Scientist: The target is cellular retinoic acid-binding protein 2 from Mytilus: MALDEIKAQICGKWKLDRSENFDDFLKELGLNVVFRKMAESAKPVVEFTIEDNTIKMISKVSFFNQVINIKLDGEYQQSFEGTEMNCNSKWENNKLITEANPIDGKGKTQKFQRERVNDELVQTMWVGDVVCVRTFKPTD

The starting nanobody, numbered sequentially along its chain, is: QLQLVESGGGLVQAGGSMRLSCAASGTIGPYMIGWHRQAPGKQRELVAHILISAYYYDDSVKGRFTISRDNTKNTVYLQMNSLKVEDTAVYYCAAQPLRDDPSLYWGQGTQVTVSS

In silico complex, binder last:
């Protein structure tokens, strides 16, 4: 049920089209200007596939490749911006929602929401009082 | 301050393999760790870097070099296979802090010489 809906709505290849408040999001995470400029110059291509009841997210930019396995039925670990996080994900109201908490307690809780809106993938990210939106268009 | 010590360089014949190690004085999680190289008369250039599970390779080394990390030893490795004379350089380990001051931390370098 959930995985079938995610396959239909989220899976595929997506290329970053635009961002809102991304610099403020990175500042709230405490990232320095060098890393923020590197991240802002990126135009990632992200691919979501489903393998063995797991959502596989492949992110590619000119300076990084990353693979993350997203699970809907328990905690899993992922790295984000150099911090290892304990993550929980759910599919609710056509949104893939992830809450991420730093494993070592050093850093801030982050929340991510992914939703298909008018054939675009809208990724909303929260940290502290900052809300960032990154919008991706289908590619291939 | 994070200190980096490279090891593993030396002389190798073309087509051979070599593994470089970069041992850090502390946890490497808050850093992007990279290998750079500087051939004679050239500028220092990025070869590969790793941030926990995210990685990058320069096109000139893709398929031949592998960057990895050992979490228990705070060490990053560069496995170099199918070495070419063009890979001859001083190889430096560098750590880019993600937070605080953006200045890179550099190791002392280790010479890799690939003979034909």
């Amino acid at each position: 049920m959930a995985l079938d809906e995610i396959k239909a709505q989220i899976c595929g290849k997506w290329k970053l089209d635009r961002s809102e408040n991304f610099d403020d999001f990175l500042k709230e995470l405490g990232l320095n200007v060098v890393f923020r400029k590197m991240a802002e110059s990126a135009k990632p291509v992200v691919e979501f596939t489903i393998e063995d009841n797991t959502i596989k997210m492949i992110s590619k930019v000119s300076f990084f490749n990353q693979v993350i396995n997203i699970k809907l039925d328990g905690e899993y670990q992922q790295s984000f911006e150099g911090t290892e996080m304990n993550c929980n994900s759910k599919w609710e109201n056509n949104k893939l929602i992830t809450e991420a908490n730093p494993i070592d307690g050093k850093g801030k809780t982050q929340k991510f929401q992914r939703e298909r809106v008018n054939d675009e993938l809208v990724q909303t990210m929260w940290v502290g009082d900052v809300v960032c939106v990154r919008t991706f268009k289908p590619t291939d | 301050q994070l200190q980096l010590v490279e090891s593993g360089g030396g002389l190798v014949q073309a087509g051979g393999s070599m593994r470089l190690s970069c041992a850090a004085s502390g946890t490497i999680g808050p850093y992007m760790i990279g290998w750079h190289r500087q051939a004679p008369g050239k500028q220092r250039e990025l070869v590969a870097h790793i941030l926990i599970s995210a990685y990058y390779y320069d096109d000139s080394v893709k398929g031949r070099f592998t960057i990895s990390r050992d979490n228990t030893k705070n060490t990053v490795y560069l496995q170099m296979n199918s070495l070419k004379v063009e890979d001859t350089a001083v190889y430096y380990c560098a750590a880019q802090p993600l937070r605080d001051d953006p200045s890179l931390y550099w190791g002392q370098g280790t010479q890799v010489t690939v003979s034909s």

All structures and outcomes here are computed predictions, untested by experiment.

How does the binder fare with R99T, in CDR3?

Colleague: It scores below the start, which remains the running best. The binder's Arg99 hydrogen-bonds to the backbone of target Leu29 and lies against Gly30 and Leu31. Threonine is probably too short to do the same, though this design cannot be placed reliably on the target.

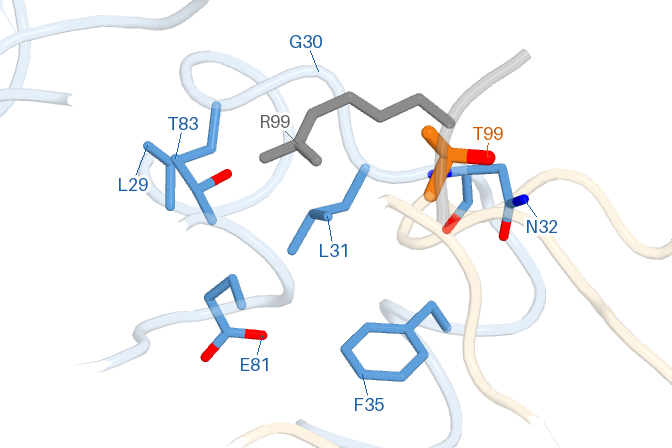
R99T laid onto the earlier pose, with the old side chain gray, the new one orange, and target residues including Leu29, Gly30 and Leu31 blue. Throughout, dashed lines are the polar contacts of just the one model drawn; the discussion ignores those that don't recur across predictions.

Scientist: What about a longer side chain there, with R99M?

Colleague: That is also expected to hurt. Methionine has much of arginine's reach, but its side chain cannot donate a hydrogen bond to target Leu29. The binding arrangement is uncertain, so I can only infer that length is not enough.

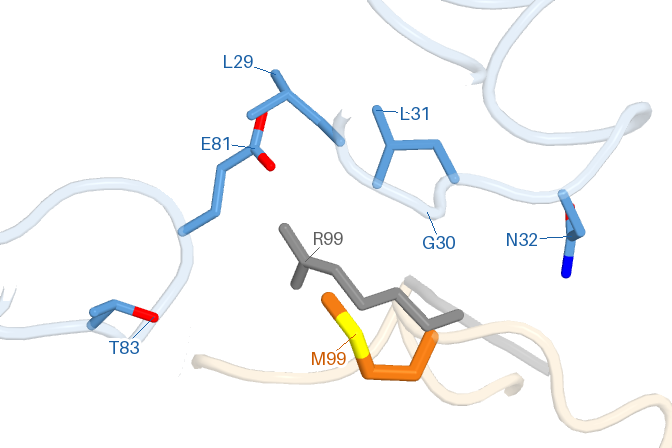
R99M with target Leu29, Gly30, Leu31 and Glu81.

Scientist: What does A54L do in CDR2?

Colleague: The design scores below the running best. The binder's Ala54 rests its methyl group against Phe64 and Gln66 on a target strand. Leucine may crowd that spot, but there is no dependable structure to show it.

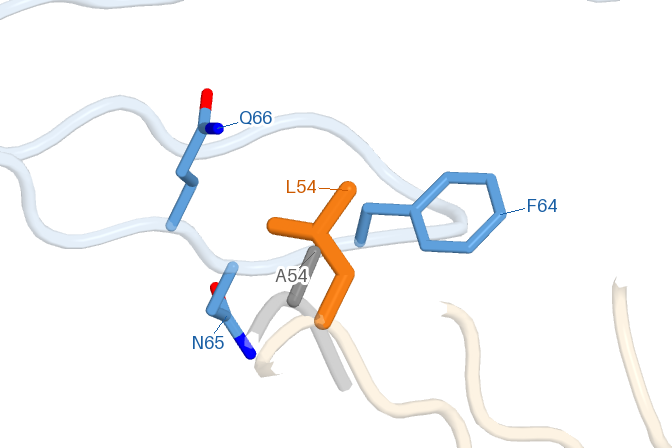
A54L beside target Phe64, Asn65 and Gln66.

Scientist: And L51N, in the same loop?

Colleague: It is expected to hurt. The binder's Leu51 touches target Phe35, Phe64 and Gly82. Asparagine is similar in size but polar, and probably a poor partner for two aromatic rings. Its own contacts remain unresolved.

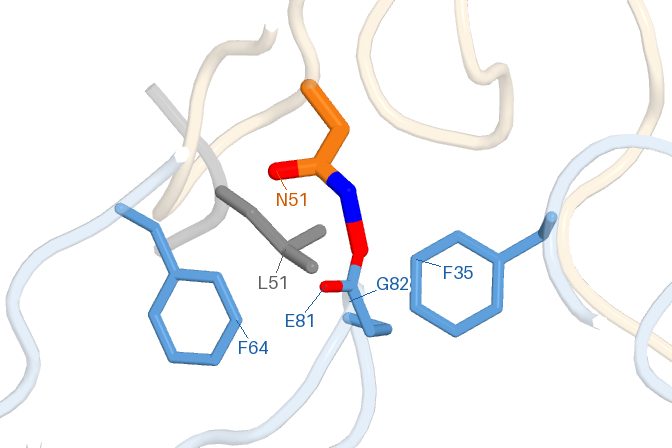
L51N with target Phe35, Phe64, Glu81 and Gly82.

Scientist: Back in CDR3, how does R99S compare?

Colleague: It scores below the start, still the running best. Serine can donate a hydrogen bond, but presumably cannot reach the backbone of target Leu29 as arginine does. The prediction does not settle on a placement.

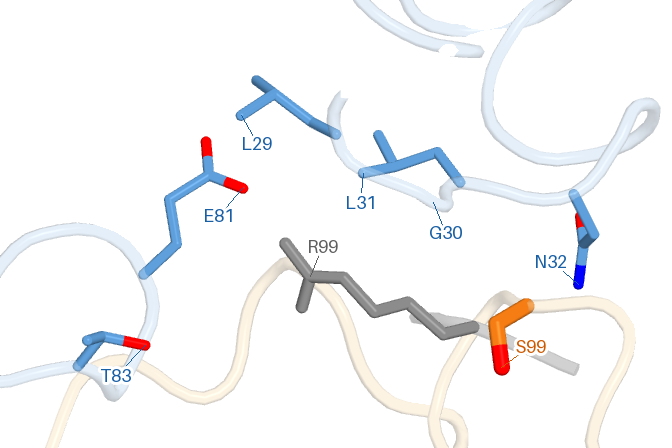
R99S near target Leu29, Gly30 and Leu31.

Scientist: What happens next door with L98V?

Colleague: This design scores above the start and becomes the running best. Like leucine, the binder's Val98 makes two hydrogen bonds through its backbone to target Asn32 and touches Phe35 and Gly82. Those unchanged contacts don't explain the gain, although valine's branching near the backbone might steady the loop.

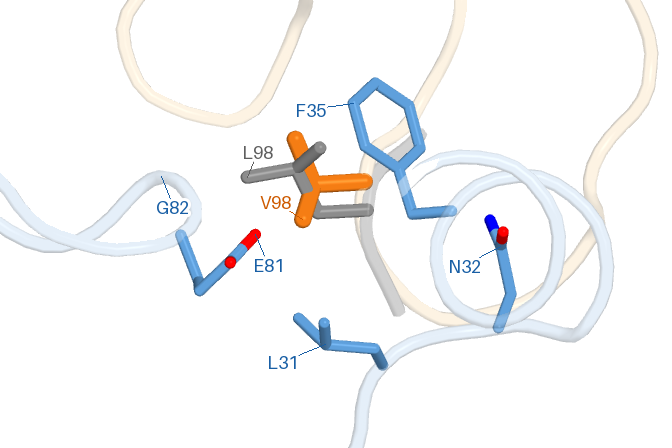
L98V with target Asn32, Phe35 and Gly82.

Scientist: With Val98 carried forward, what does I52G do in CDR2?

Colleague: It is expected to help greatly, and gives the new running best. The binder's Ile52 lies against target Ser79, Gly82, Thr83 and Glu84, whereas glycine only grazes Ser79. The binder's Ser53 trades a hydrogen bond to target Ser79 for one to Gln78, and its Val98 leaves target Gly82. Removing the side chain may let the loop settle better, which could be worth more than the lost packing.

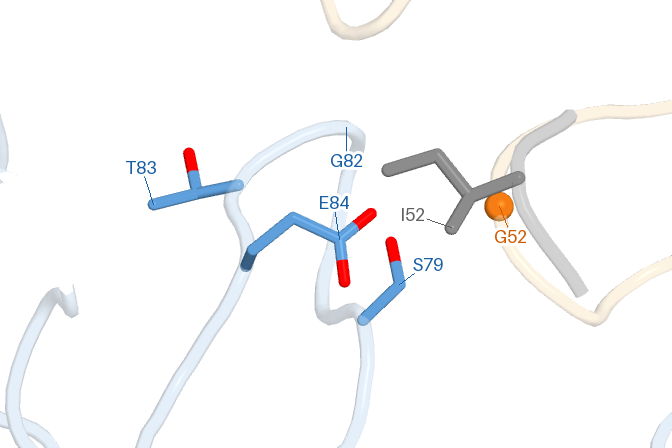
I52G facing target Ser79, Gly82, Thr83 and Glu84.

Scientist: On that background, how does A54W fare?

Colleague: It scores far below the running best. Tryptophan keeps alanine's contacts with target Phe64 and Gln66 and adds Ser59 and Asn65, but the binder's Tyr56 loses touch with target Ser62. The large ring may disturb how CDR2 lies along the strand, despite touching more residues.

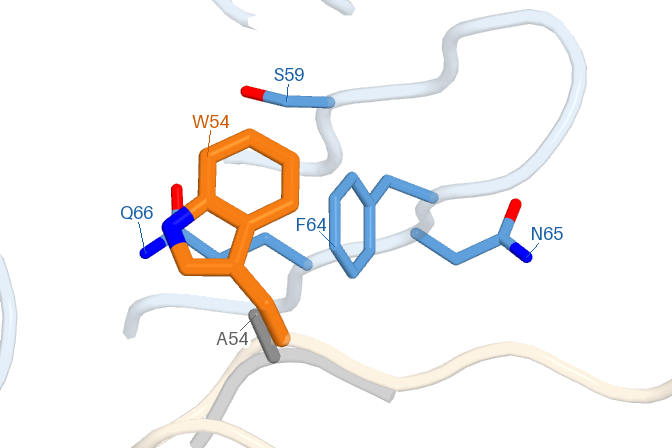
A54W with target Ser59, Phe64, Asn65 and Gln66.

Scientist: What about the neighbouring change S53T?

Colleague: It scores about level with the running best, so Ser53 stays. Both side chains hydrogen-bond to target Gln66 and Gln78, suggesting that the hydroxyl matters and the extra methyl is tolerated. Elsewhere, the binder's Arg99 loses a hydrogen bond that it makes to target Thr83 in the running best.

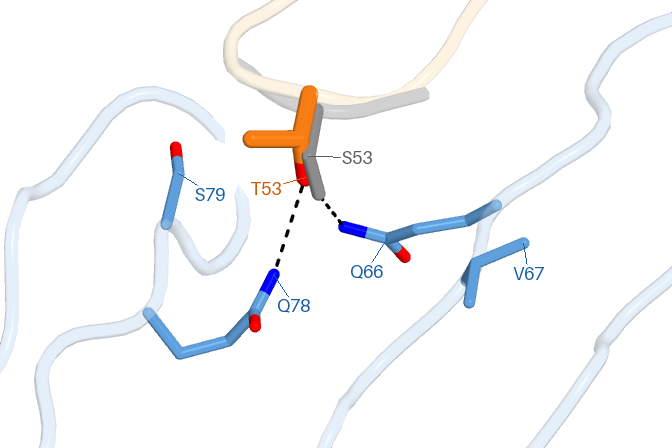
S53T with target Gln66, Val67, Gln78 and Ser79.

Scientist: How does an aromatic ring do in CDR3, with R99Y?

Colleague: That change is expected to hurt badly. In the running best, Arg99 hydrogen-bonds to target Thr83 and the backbones of Leu29 and Glu81, while lying along Gly30 and Leu31. With tyrosine the binder shifts, and the new residue only brushes target Ile68, Phe80, Met85 and Gln110. CDR2 is affected too, as Ser53 loses target Gln78 and Tyr56 loses target Ser62. Arginine, with several hydrogen-bond donors, seems to hold the binder in position by bridging two target loops.

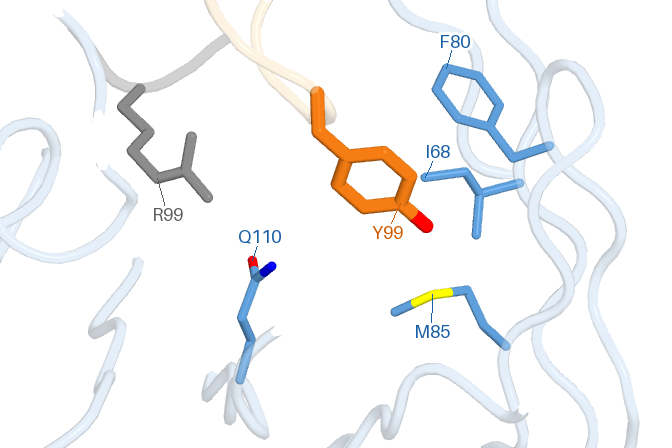
R99Y, with the old binder laid onto the new pose, near target Ile68, Phe80, Met85 and Gln110.

Scientist: What does A54L do now that the binder carries Gly52 and Val98?

Colleague: It again scores below the running best. This time leucine is modelled against target Phe64 and Gln66, the same partners as alanine, so the contacts give no clear cause. Together with tryptophan, it suggests there is little room here.

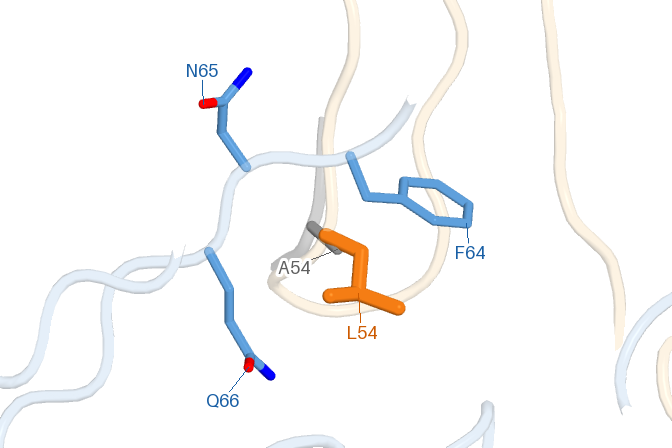
A54L alongside target Phe64, Asn65 and Gln66.

Scientist: And R99F?

Colleague: The design scores far below the running best, and its position on the target is uncertain. Phenylalanine's ring cannot supply arginine's hydrogen bonds to target Leu29, Glu81 and Thr83. A need for both reach and a donor-rich, charged tip would fit all five replacements.

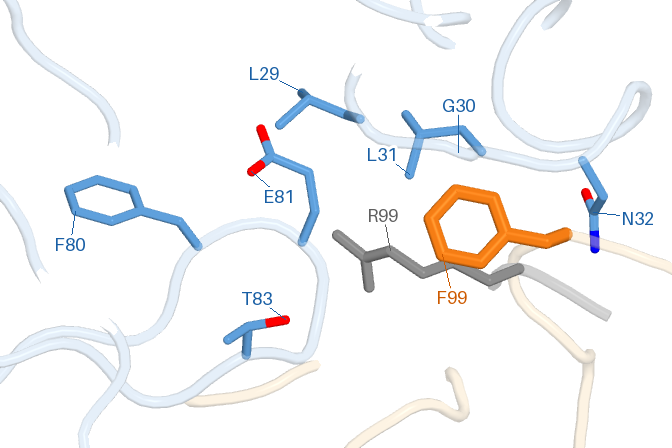
R99F laid onto the earlier pose, with target Leu29, Phe80, Glu81 and Thr83.

Scientist: Returning to CDR2, what comes of G52H?

Colleague: It is expected to hurt a great deal. Where glycine just skims target Ser79, histidine hydrogen-bonds to the backbone of Gly82 and presses against Gly82, Thr83 and Glu84. Meanwhile, the binder's Ser53 loses its bond to target Gln78, and its Arg99 loses the one to the target's Glu81 backbone. As with isoleucine, filling this space appears to cost better interactions elsewhere.

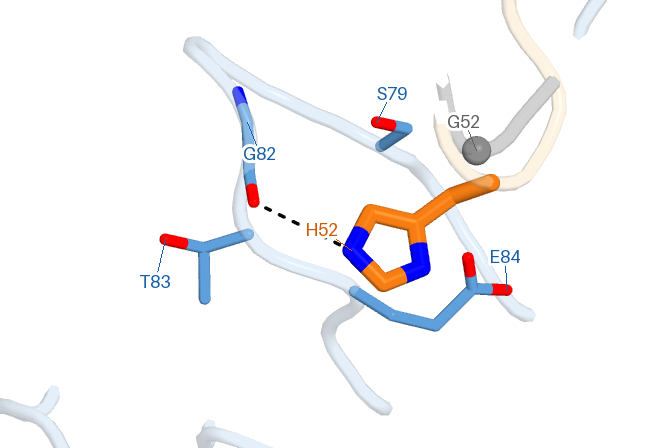
G52H with target Ser79, Gly82, Thr83 and Glu84.

Scientist: How about Y56I, further along that loop?

Colleague: That scores far below the running best. The binder's Tyr56 sits against Ser62 and Phe63 in a target loop. Isoleucine is hydrophobic but lacks the flat ring that probably suits Phe63. No trustworthy arrangement emerges to confirm that reading.

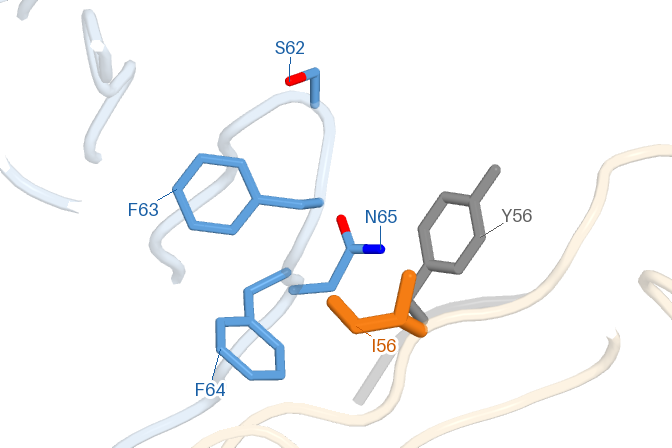
Y56I laid onto the earlier pose, beside target Ser62, Phe63, Phe64 and Asn65.

Scientist: What is the effect of D100G in CDR3?

Colleague: It is expected to help, and this design becomes the running best. Aspartate and glycine both hydrogen-bond to target Asn32 through their backbone, and the binder's Arg99 gives up its bond to target Thr83. The contacts don't account for the improvement. Glycine may ease the turn of the loop, or shedding the negative charge may help near the target's Glu81.

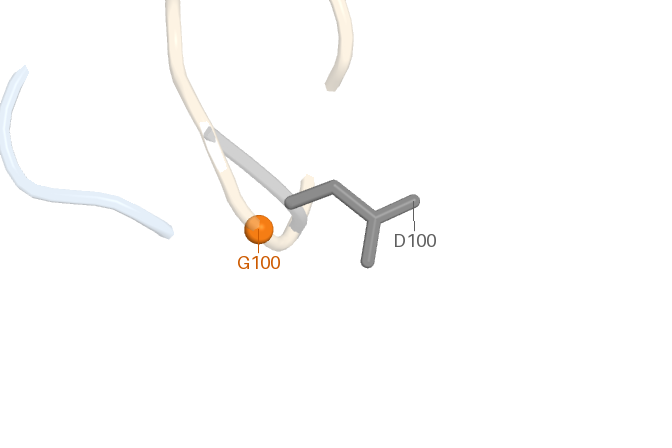
D100G, with no target residue close enough to be drawn.

Scientist: With Gly100 in place, how does P97L fare in the same loop?

Colleague: It scores below the running best, so Pro97 stays. Either residue makes a backbone hydrogen bond to target Asn32, but with leucine here, the binder's Leu51 loses contact with target Phe35 and gains Gly82. Proline's rigidity may maintain a loop shape that supports the packing around Phe35.

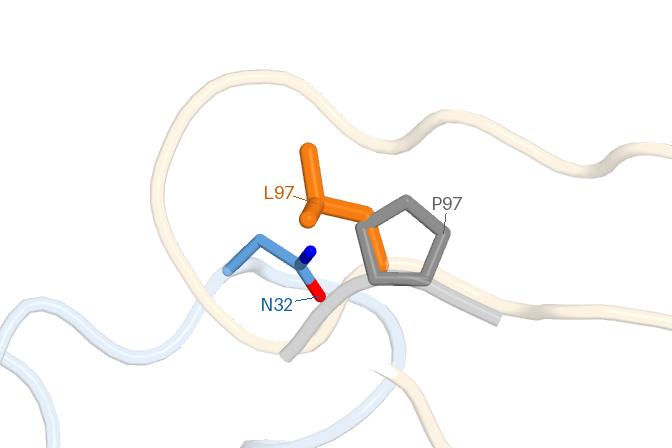
P97L with target Asn32.

Scientist: Which design is best overall?

Colleague: The one carrying I52G, L98V and D100G. It scores far above the start, and its interface is predicted with confidence. Its sequence is: QLQLVESGGGLVQAGGSMRLSCAASGTIGPYMIGWHRQAPGKQRELVAHILGSAYYYDDSVKGRFTISRDNTKNTVYLQMNSLKVEDTAVYYCAAQPVRGDPSLYWGQGTQVTVSS

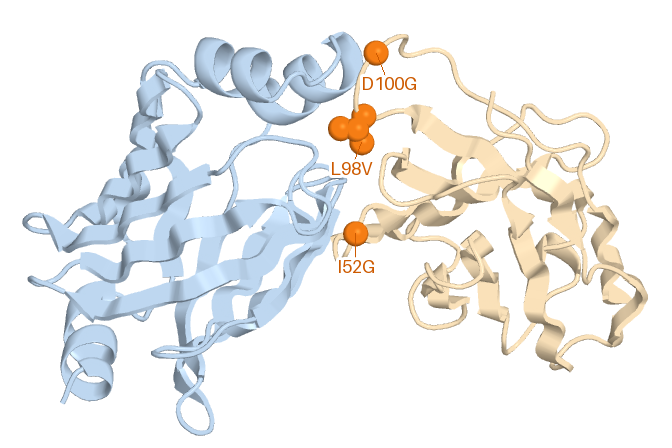
The whole final complex, with the target pale blue, the binder pale orange, and the changes I52G, L98V and D100G as orange spheres.

Scientist: So what does this target want from a binder?

Colleague: The predictions favor hydrophobic cover for target Phe35 and Phe64. The binder's Met32 and Leu51 touch both, and its Val98, preferred over leucine, adds to the cover of Phe35. In CDR3, they favor Arg99 reaching the backbones of target Leu29 and Glu81, with Pro97, Val98 and Gly100 presenting their own backbones to target Asn32.

In CDR2, they favor glycine at 52, a small hydroxyl side chain at 53 for target Gln66 and Gln78, alanine at 54, and tyrosine at 56 against target Phe63. The binder's His49 and Tyr55 also hydrogen-bond to the backbones of target Phe63 and Asn65, respectively, and its framework Arg69 forms a salt bridge with target Glu84, though no change tests these three or Met32.

The predictions argue against bulk at binder positions 52 and 54, a polar residue like asparagine at 51, and giving up Tyr56, Pro97 or Arg99. A side chain that touches more of this target can still be expected to hurt if its neighbours lose their contacts.